# Designing a minibinder for a bacterial DUF2344 domain-containing protein

An arginine stands out on one helix of the target, a bacterial DUF2344 domain-containing protein: it meets a methionine and two aspartates of the 93-residue starting minibinder.

Target sequence: MVNQNLEVVFSKKDAMKFISHLDLLRLFQRAIRRAGLPIAYTCGFSPRPKISFKRALKLGVESDNEEVSFFINGWVKPEDFKVKFQQQLPEGIIINTVRII

Starting binder: QLNSSGGHLLAFRAMIDPLKGLPEKFVEKYAREVLKGFPEKDIEKYIRLLKKLARAVENKASEEEIERLKVEIFNFRQKIDPGTEEDIEFLNQ

Backbone model:
């Protein structure tokens, strides 16, 4: 059985520059579910897609170098992840790179 | 052992406090992007609440009025998108 950790670098622009850290987490969790990707889930009473941020977001400013990691239960080609995930995101969030880590 | 009062305060500060910095001209786009996939009636109500807050801030309304609006927004968000223990863990890391 194979599990992947994917490092994602994204931009936040326009109205999304104001997004709080918790709102972005929830937005990503919903988007990854809509994308139909084999995301790993947390344990507990209300399992959620397993997503990790290493740094706090730069609130109120546009950024091209925000970072987030996704834990995949299986294997997904990074380019397929990028295309499928991007389709579920608002235009103020742009996926720049996806790589296996 | 969880402290639900402390957890609600932490989520309120992380989610709602920054919204007083959201200018009215960005409200509709912000709300539609944050709540992408939610029922249109929920998105429209969120837009109305955020506009009310943005106008109150621009018009220098009292701290009491601004706080009342923030609580109203938080209560609405918790109704349509309830918080979980994972949110508290996320905010504490």

That arginine is Arg26. All structures and binding effects here are computed and would need confirming by experiment. Each variant makes replacements in the current lead, initially the starting binder.

## 1. Phe90Trp

Q: Binder Phe90, in helix 5, rests against target His21, Leu25 and Phe53. Does Phe90Trp improve binding?

A: No, predicted binding stays about the same, and the lead is unchanged. Tryptophan keeps target Leu25 but trades His21 and Phe53 for Ile51, so the larger ring seems merely to exchange contacts.

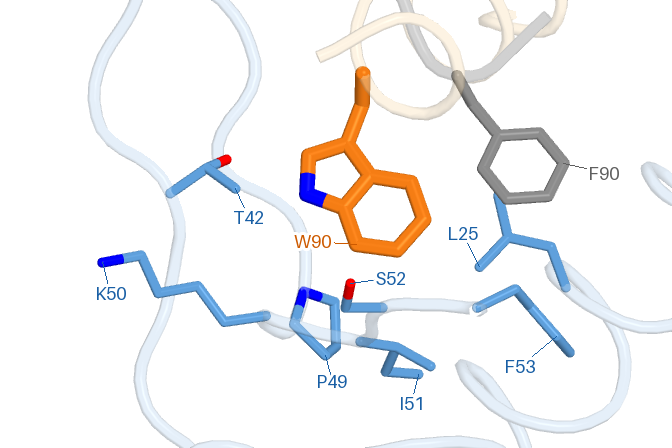
Phe90Trp, with the old side chain gray, the new one orange, and target residues including Leu25, Ile51 and Phe53 blue. The close-ups each come from a single predicted structure, whose polar contacts are dashed; the text goes by what most predictions agree on, which may be fewer bonds.

## 2. Phe26Asp

Q: Binder Phe26, in helix 2, lies against target Asp14, Ala15 and Phe18. Is Phe26Asp worth making?

A: Not for binding; no change is expected, so Phe26 stays. Aspartate keeps only the Phe18 contact, suggesting that the full ring is dispensable here.

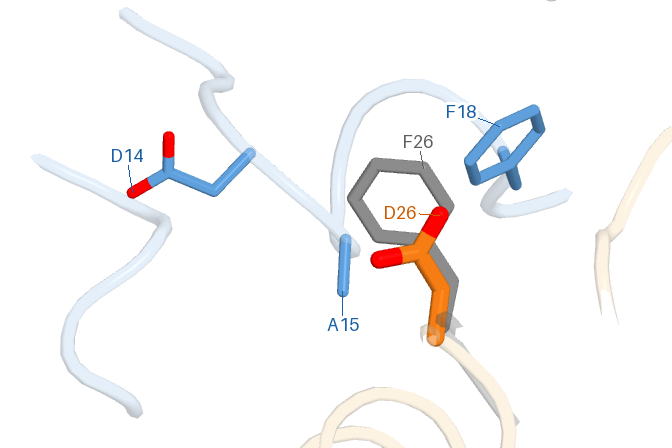
Phe26Asp beside target Asp14, Ala15 and Phe18.

## 3. Gly83Val

Q: Binder Gly83, in a loop, grazes target Arg26. Does the Gly83Val variant bind less well than the current lead?

A: No, it is predicted to bind better and becomes the lead. Valine also only grazes Arg26, but binder Pro82 switches its backbone hydrogen bond from target Arg48 to Arg26, and binder Met15 gains contact with target Asp23. Being less flexible than glycine, valine may steady the loop.

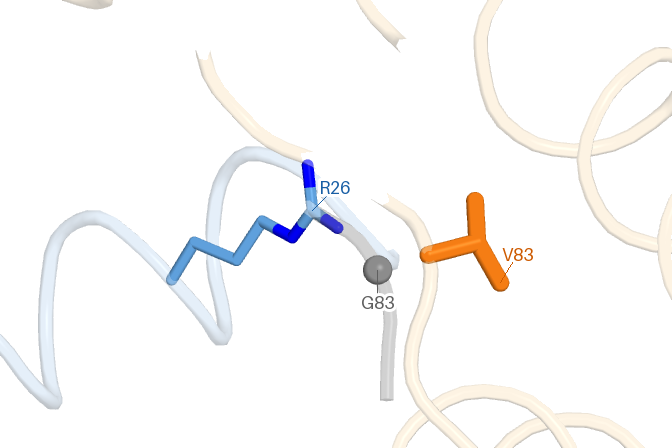
Gly83Val near target Arg26.

## 4. Glu33Ser + Arg77Pro

Q: Binder Glu33, in helix 2, touches target Met16 and Pro90. Binder Arg77, in helix 4, forms a salt bridge with target Asp23 close to the like-charged Arg26. Does Glu33Ser + Arg77Pro improve binding?

A: No, predicted binding is far worse, and the pair is dropped. Serine keeps both contacts, whereas proline loses the salt bridge. Proline also lacks the amide hydrogen a helix relies on, making it the likelier cause, though neither replacement is tested alone.

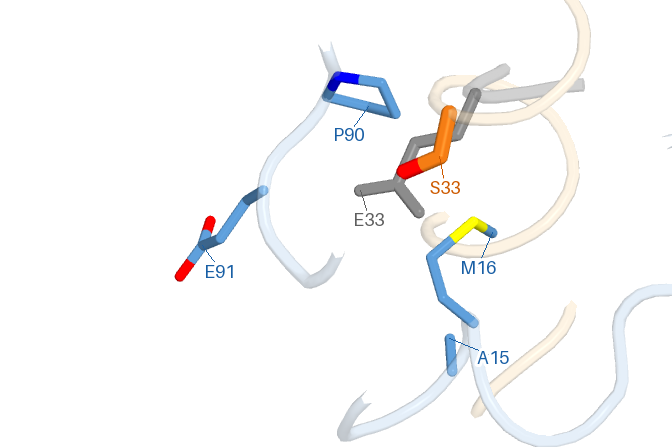
Glu33Ser with target Met16 and Pro90.

## 5. Pro23Ala + Phe38Tyr

Q: In the binder's loops, Pro23 sits against target Phe18, and Phe38 against target Arg30. Is Pro23Ala + Phe38Tyr worthwhile?

A: Probably not; binding is predicted to fall, so the lead stands. Alanine has no lasting target contact, tyrosine hardly reaches Arg30, and binder Lys29 loses its salt bridge to target Asp14. Looser packing in either loop could be responsible.

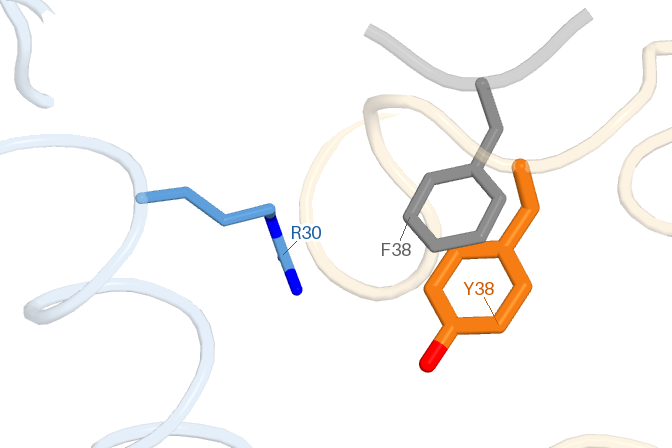
Phe38Tyr beside target Arg30.

## 6. Phe26Asn + Glu86Gln

Q: Binder Phe26 contacts target Asp14, Ala15 and Phe18, while binder Glu86, in helix 5, skims the target loop from Thr42 to Arg48. Does Phe26Asn + Glu86Gln bind less well than the current lead?

A: No, it is modelled to bind about as well, and is not adopted. Asparagine retains only Phe18. Glutamine hydrogen-bonds to target Thr42 and the Ser46 backbone and leans on Arg48, which loses its salt bridge to binder Asp87. Gains and losses may cancel.

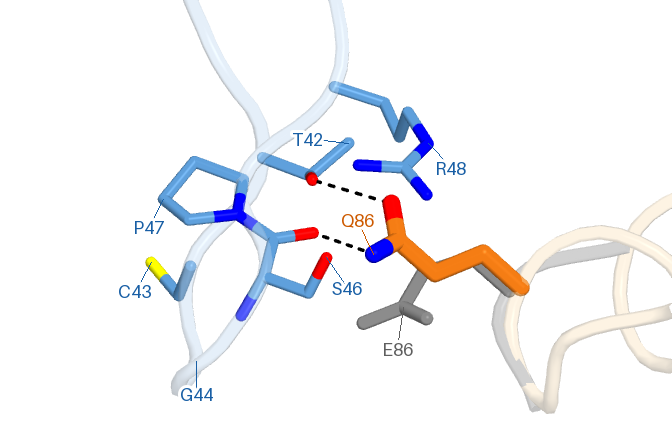
Glu86Gln with target Thr42, Ser46 and Arg48.

## 7. Lys29Gln + Asp87Leu

Q: Binder Lys29, in helix 2, pairs with target Asp14 and Glu91 and touches Ala15. Binder Asp87, in helix 5, pairs with target Arg26 and Arg48 and touches Leu22. Does Lys29Gln + Asp87Leu strengthen binding?

A: No, computed binding is worse, and both charged residues stay. Glutamine keeps only Ala15, while leucine meets target Leu22 and Leu25. The added nonpolar contact apparently cannot repay the lost salt bridges.

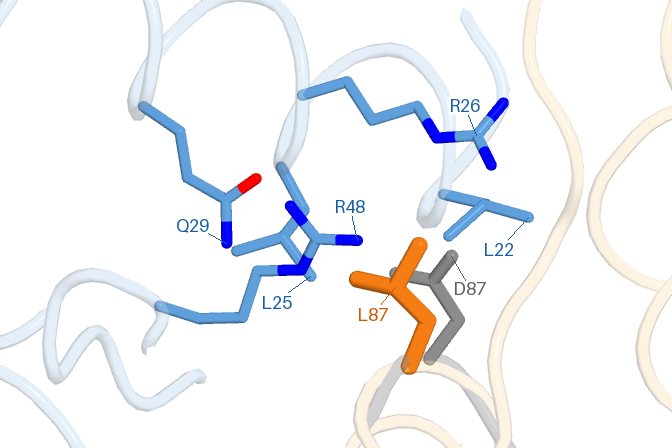
Asp87Leu among target Leu22, Leu25, Arg26 and Arg48.

## 8. Lys29Arg

Q: Binder Lys29 bridges target Asp14 and Glu91 while touching Ala15. Is Lys29Arg worth making?

A: Not for binding; little change is predicted, and lysine remains. Arginine touches Ala15 but forms neither salt bridge. These bridges therefore seem to matter little, which points toward Asp87Leu as the costlier replacement in variant 7.

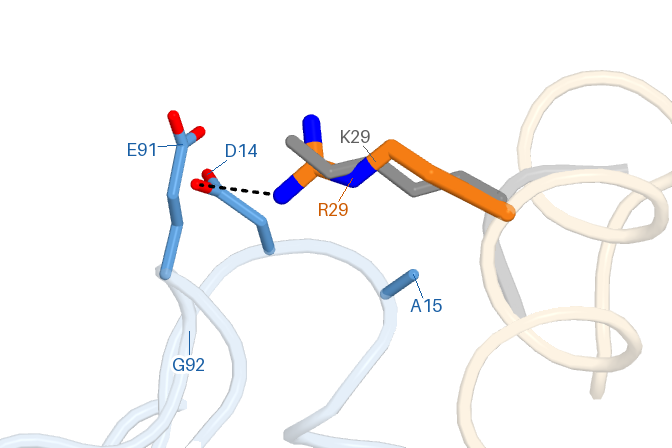
Lys29Arg near target Asp14, Ala15 and Glu91.

## 9. Gly21Ser

Q: Binder Gly21, in helix 1, brushes target Phe18. Does the Gly21Ser variant bind less well than the current lead?

A: No, it is expected to bind just as well, and the lead is unchanged. Serine also only brushes Phe18, probably lying too far out to contribute.

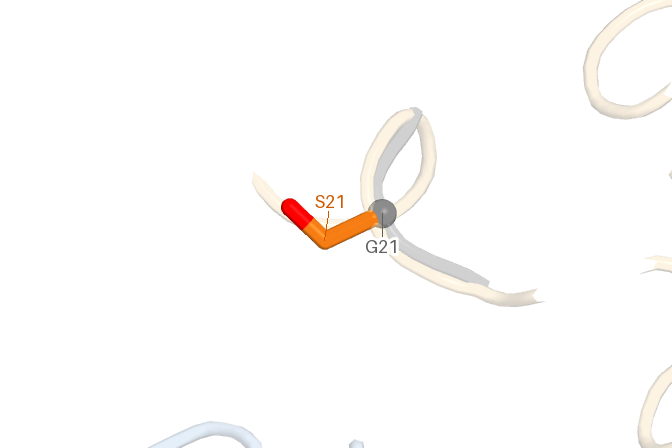
Gly21Ser, with no target residue close enough to be drawn.

## 10. Glu33Met + Asp81Glu

Q: Binder Glu33 touches target Met16 and Pro90. Binder Asp81, in a loop, forms salt bridges with target Arg26 and Arg30 and a backbone hydrogen bond with Arg26. Does Glu33Met + Asp81Glu improve binding?

A: Yes, predicted binding goes up, and both replacements enter the lead. Glutamate preserves the aspartate's interactions. Methionine adds target Gly92, while binder Lys36 settles against target Leu89 and Pro90 and hydrogen-bonds to the Leu89 backbone. A closer fit along this target loop may outweigh contacts lost elsewhere, though neither replacement can take sole credit.

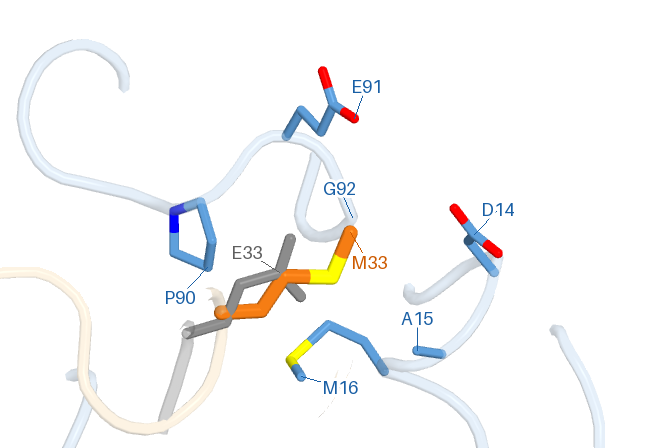
Glu33Met with target Met16, Pro90 and Gly92.

## 11. Met33Leu

Q: Binder Met33 lies against target Met16, Pro90 and Gly92. Is Met33Leu worthwhile?

A: Probably not; binding is predicted to fall, so methionine stays. Leucine contacts target Glu91 instead of Gly92, and binder Lys36 loses its hold on target Leu89 and Pro90. Both side chains are nonpolar, so leucine's branched shape is the likely problem.

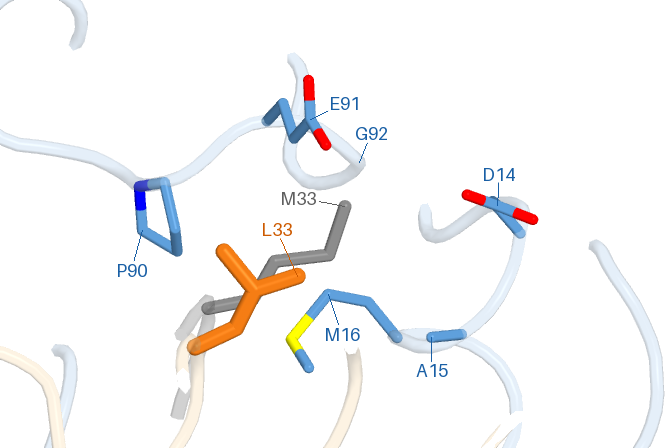
Met33Leu beside target Met16, Pro90, Glu91 and Gly92.

## 12. Ala14Arg + Met33Gly

Q: Binder Ala14, in helix 1, just reaches target Ser20, and binder Met33 contacts target Met16, Pro90 and Gly92. Does Ala14Arg + Met33Gly bind less well than the current lead?

A: No, it is predicted to bind better and takes the lead. Both new residues touch the target only lightly. However, binder Lys36 gains a backbone hydrogen bond with target Arg34, and binder Pro18 meets target Leu59. Removing the side chain at 33 may let its neighbours settle, although a contribution from Arg14 cannot be excluded.

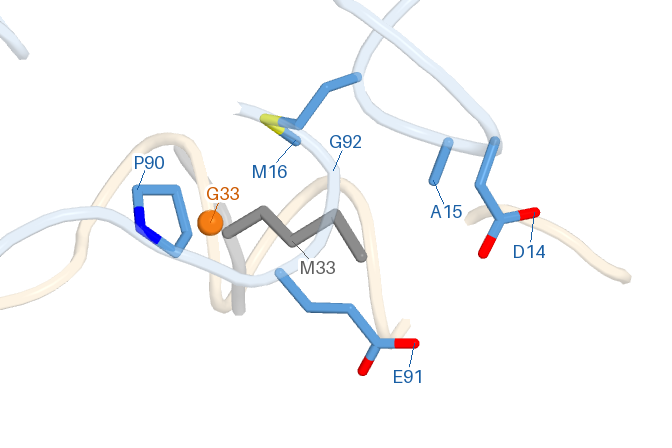
Met33Gly near target Met16, Pro90 and Gly92.

## 13. Leu35Tyr + Glu86Tyr

Q: Binder Leu35, in helix 2, grazes target Arg30, and binder Glu86 now rests on target Arg48. Does Leu35Tyr + Glu86Tyr improve binding?

A: No, computed binding stays about the same, and neither is kept. Each tyrosine repeats its predecessor's contact, so the rings seem to find little extra surface.

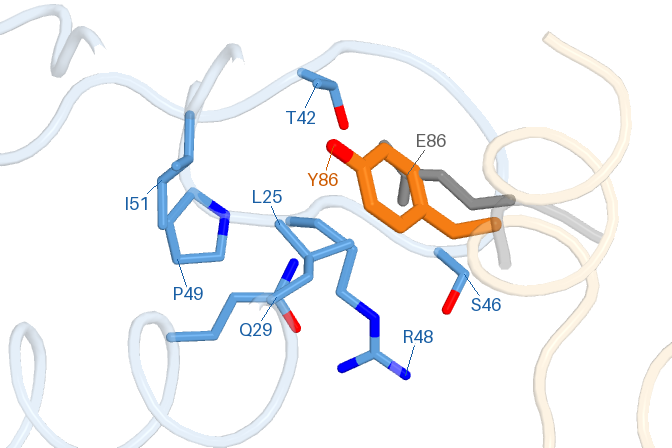
Glu86Tyr with target Thr42, Ser46 and Arg48.

## 14. Phe26Glu + Gly33Leu

Q: Binder Phe26 covers target Asp14, Ala15 and Phe18, while binder Gly33 skims target Met16, Leu27 and Pro90. Is Phe26Glu + Gly33Leu worth making?

A: Probably not; binding is predicted to fall sharply, and the lead stands. Glutamate keeps only Phe18, leucine presses on Met16 and Pro90, and binder Lys36 loses target Arg34 and Gln88. Leucine is the stronger suspect, given variant 11 and the tolerance for aspartate at 26, but glutamate near target Asp14 could add repulsion.

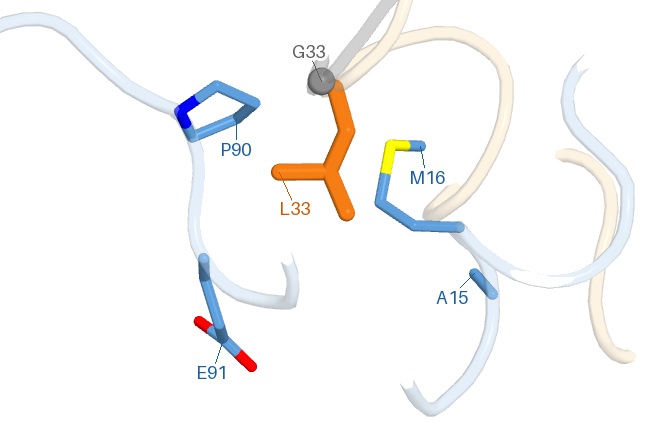
Gly33Leu beside target Met16 and Pro90.

## 15. Leu35Tyr + Lys36Leu

Q: Binder Leu35 brushes target Arg30. The binder's loop residue Lys36 lies along target Gln88, Leu89 and Pro90, with hydrogen bonds to Arg34 and Leu89. Does Leu35Tyr + Lys36Leu bind less well than the current lead?

A: No, it is modelled to bind about as well, and is not adopted. Tyrosine stays peripheral. Leucine loses the hydrogen bonds but still meets Leu89 and Pro90, so nonpolar packing may suffice. Lys36's hydrogen bonds alone are thus unlikely to explain the results at position 33.

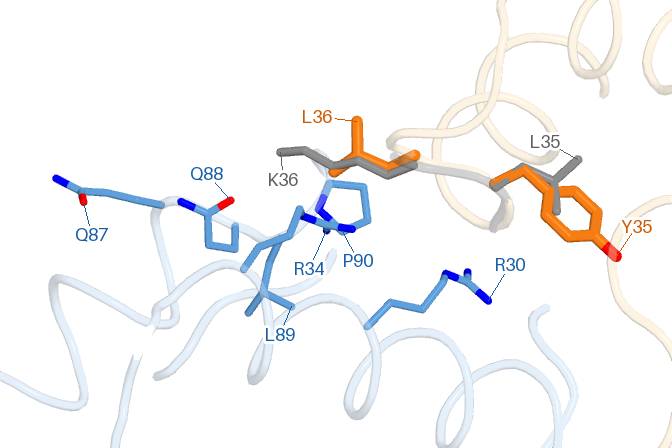
Leu35Tyr + Lys36Leu with target Arg30, Arg34, Leu89 and Pro90.

## 16. Glu81Asp + Thr84Gly

Q: Binder Glu81 pairs with target Arg26 and Arg30 but sits near the like-charged Asp23. Thr84, in the same binder loop, grazes target Arg26 and Arg48. Does Glu81Asp + Thr84Gly improve binding?

A: No, predicted binding is about the same, and the lead is unchanged. Aspartate keeps both salt bridges, and glycine hardly contacts the target. Either acid appears to serve, hinting that Glu33Met mattered more in variant 10.

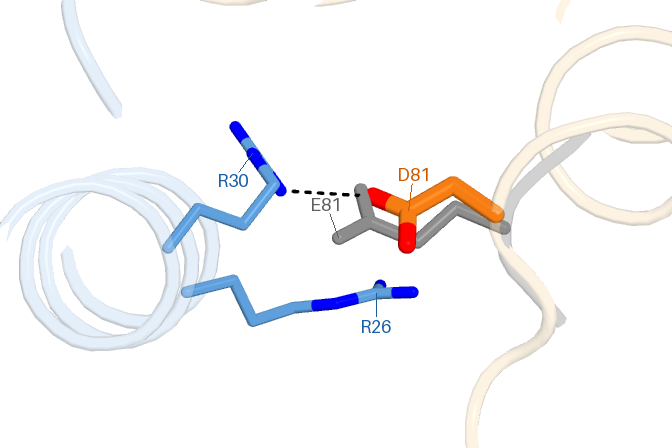
Glu81Asp beside target Arg26 and Arg30.

## What this target wants from a binder

The best design overall is variant 12, which carries Ala14Arg + Glu33Gly + Asp81Glu + Gly83Val. It is predicted to bind far better than the start, with a confidently modelled interface.

Final binder: QLNSSGGHLLAFRRMIDPLKGLPEKFVEKYARGVLKGFPEKDIEKYIRLLKKLARAVENKASEEEIERLKVEIFNFRQKIEPVTEEDIEFLNQ

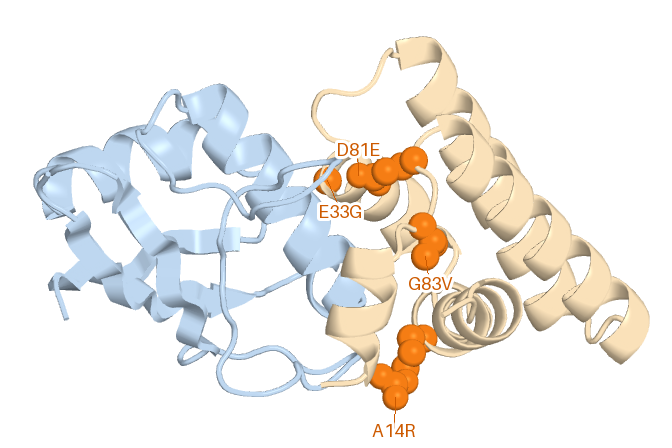
The whole final complex, with the target pale blue, the binder pale orange and side chains that differ from the start as orange spheres.

The predictions favor complementary charges: acids at binder positions 81 and 87 facing target Arg26, with 81 also reaching Arg30, and binder Arg77 facing target Asp23. They also favor keeping nonpolar packing, with binder Pro23 on target Phe18, binder Phe38 on target Arg30, and an aromatic ring at 90 beside target Leu25. Much of this evidence comes from paired replacements, so individual contributions remain uncertain.

Residues with little direct contact matter too. The models prefer valine to glycine at binder position 83, and glycine at 33 when accompanied by Arg14, with methionine the next choice there. Positions 21, 26, 29, 35, 36, 84 and 86 each tolerate some change without a predicted gain.

The predictions argue against leucine at 33 and, less directly, against proline at 77 in helix 4 or removing the charge at 87.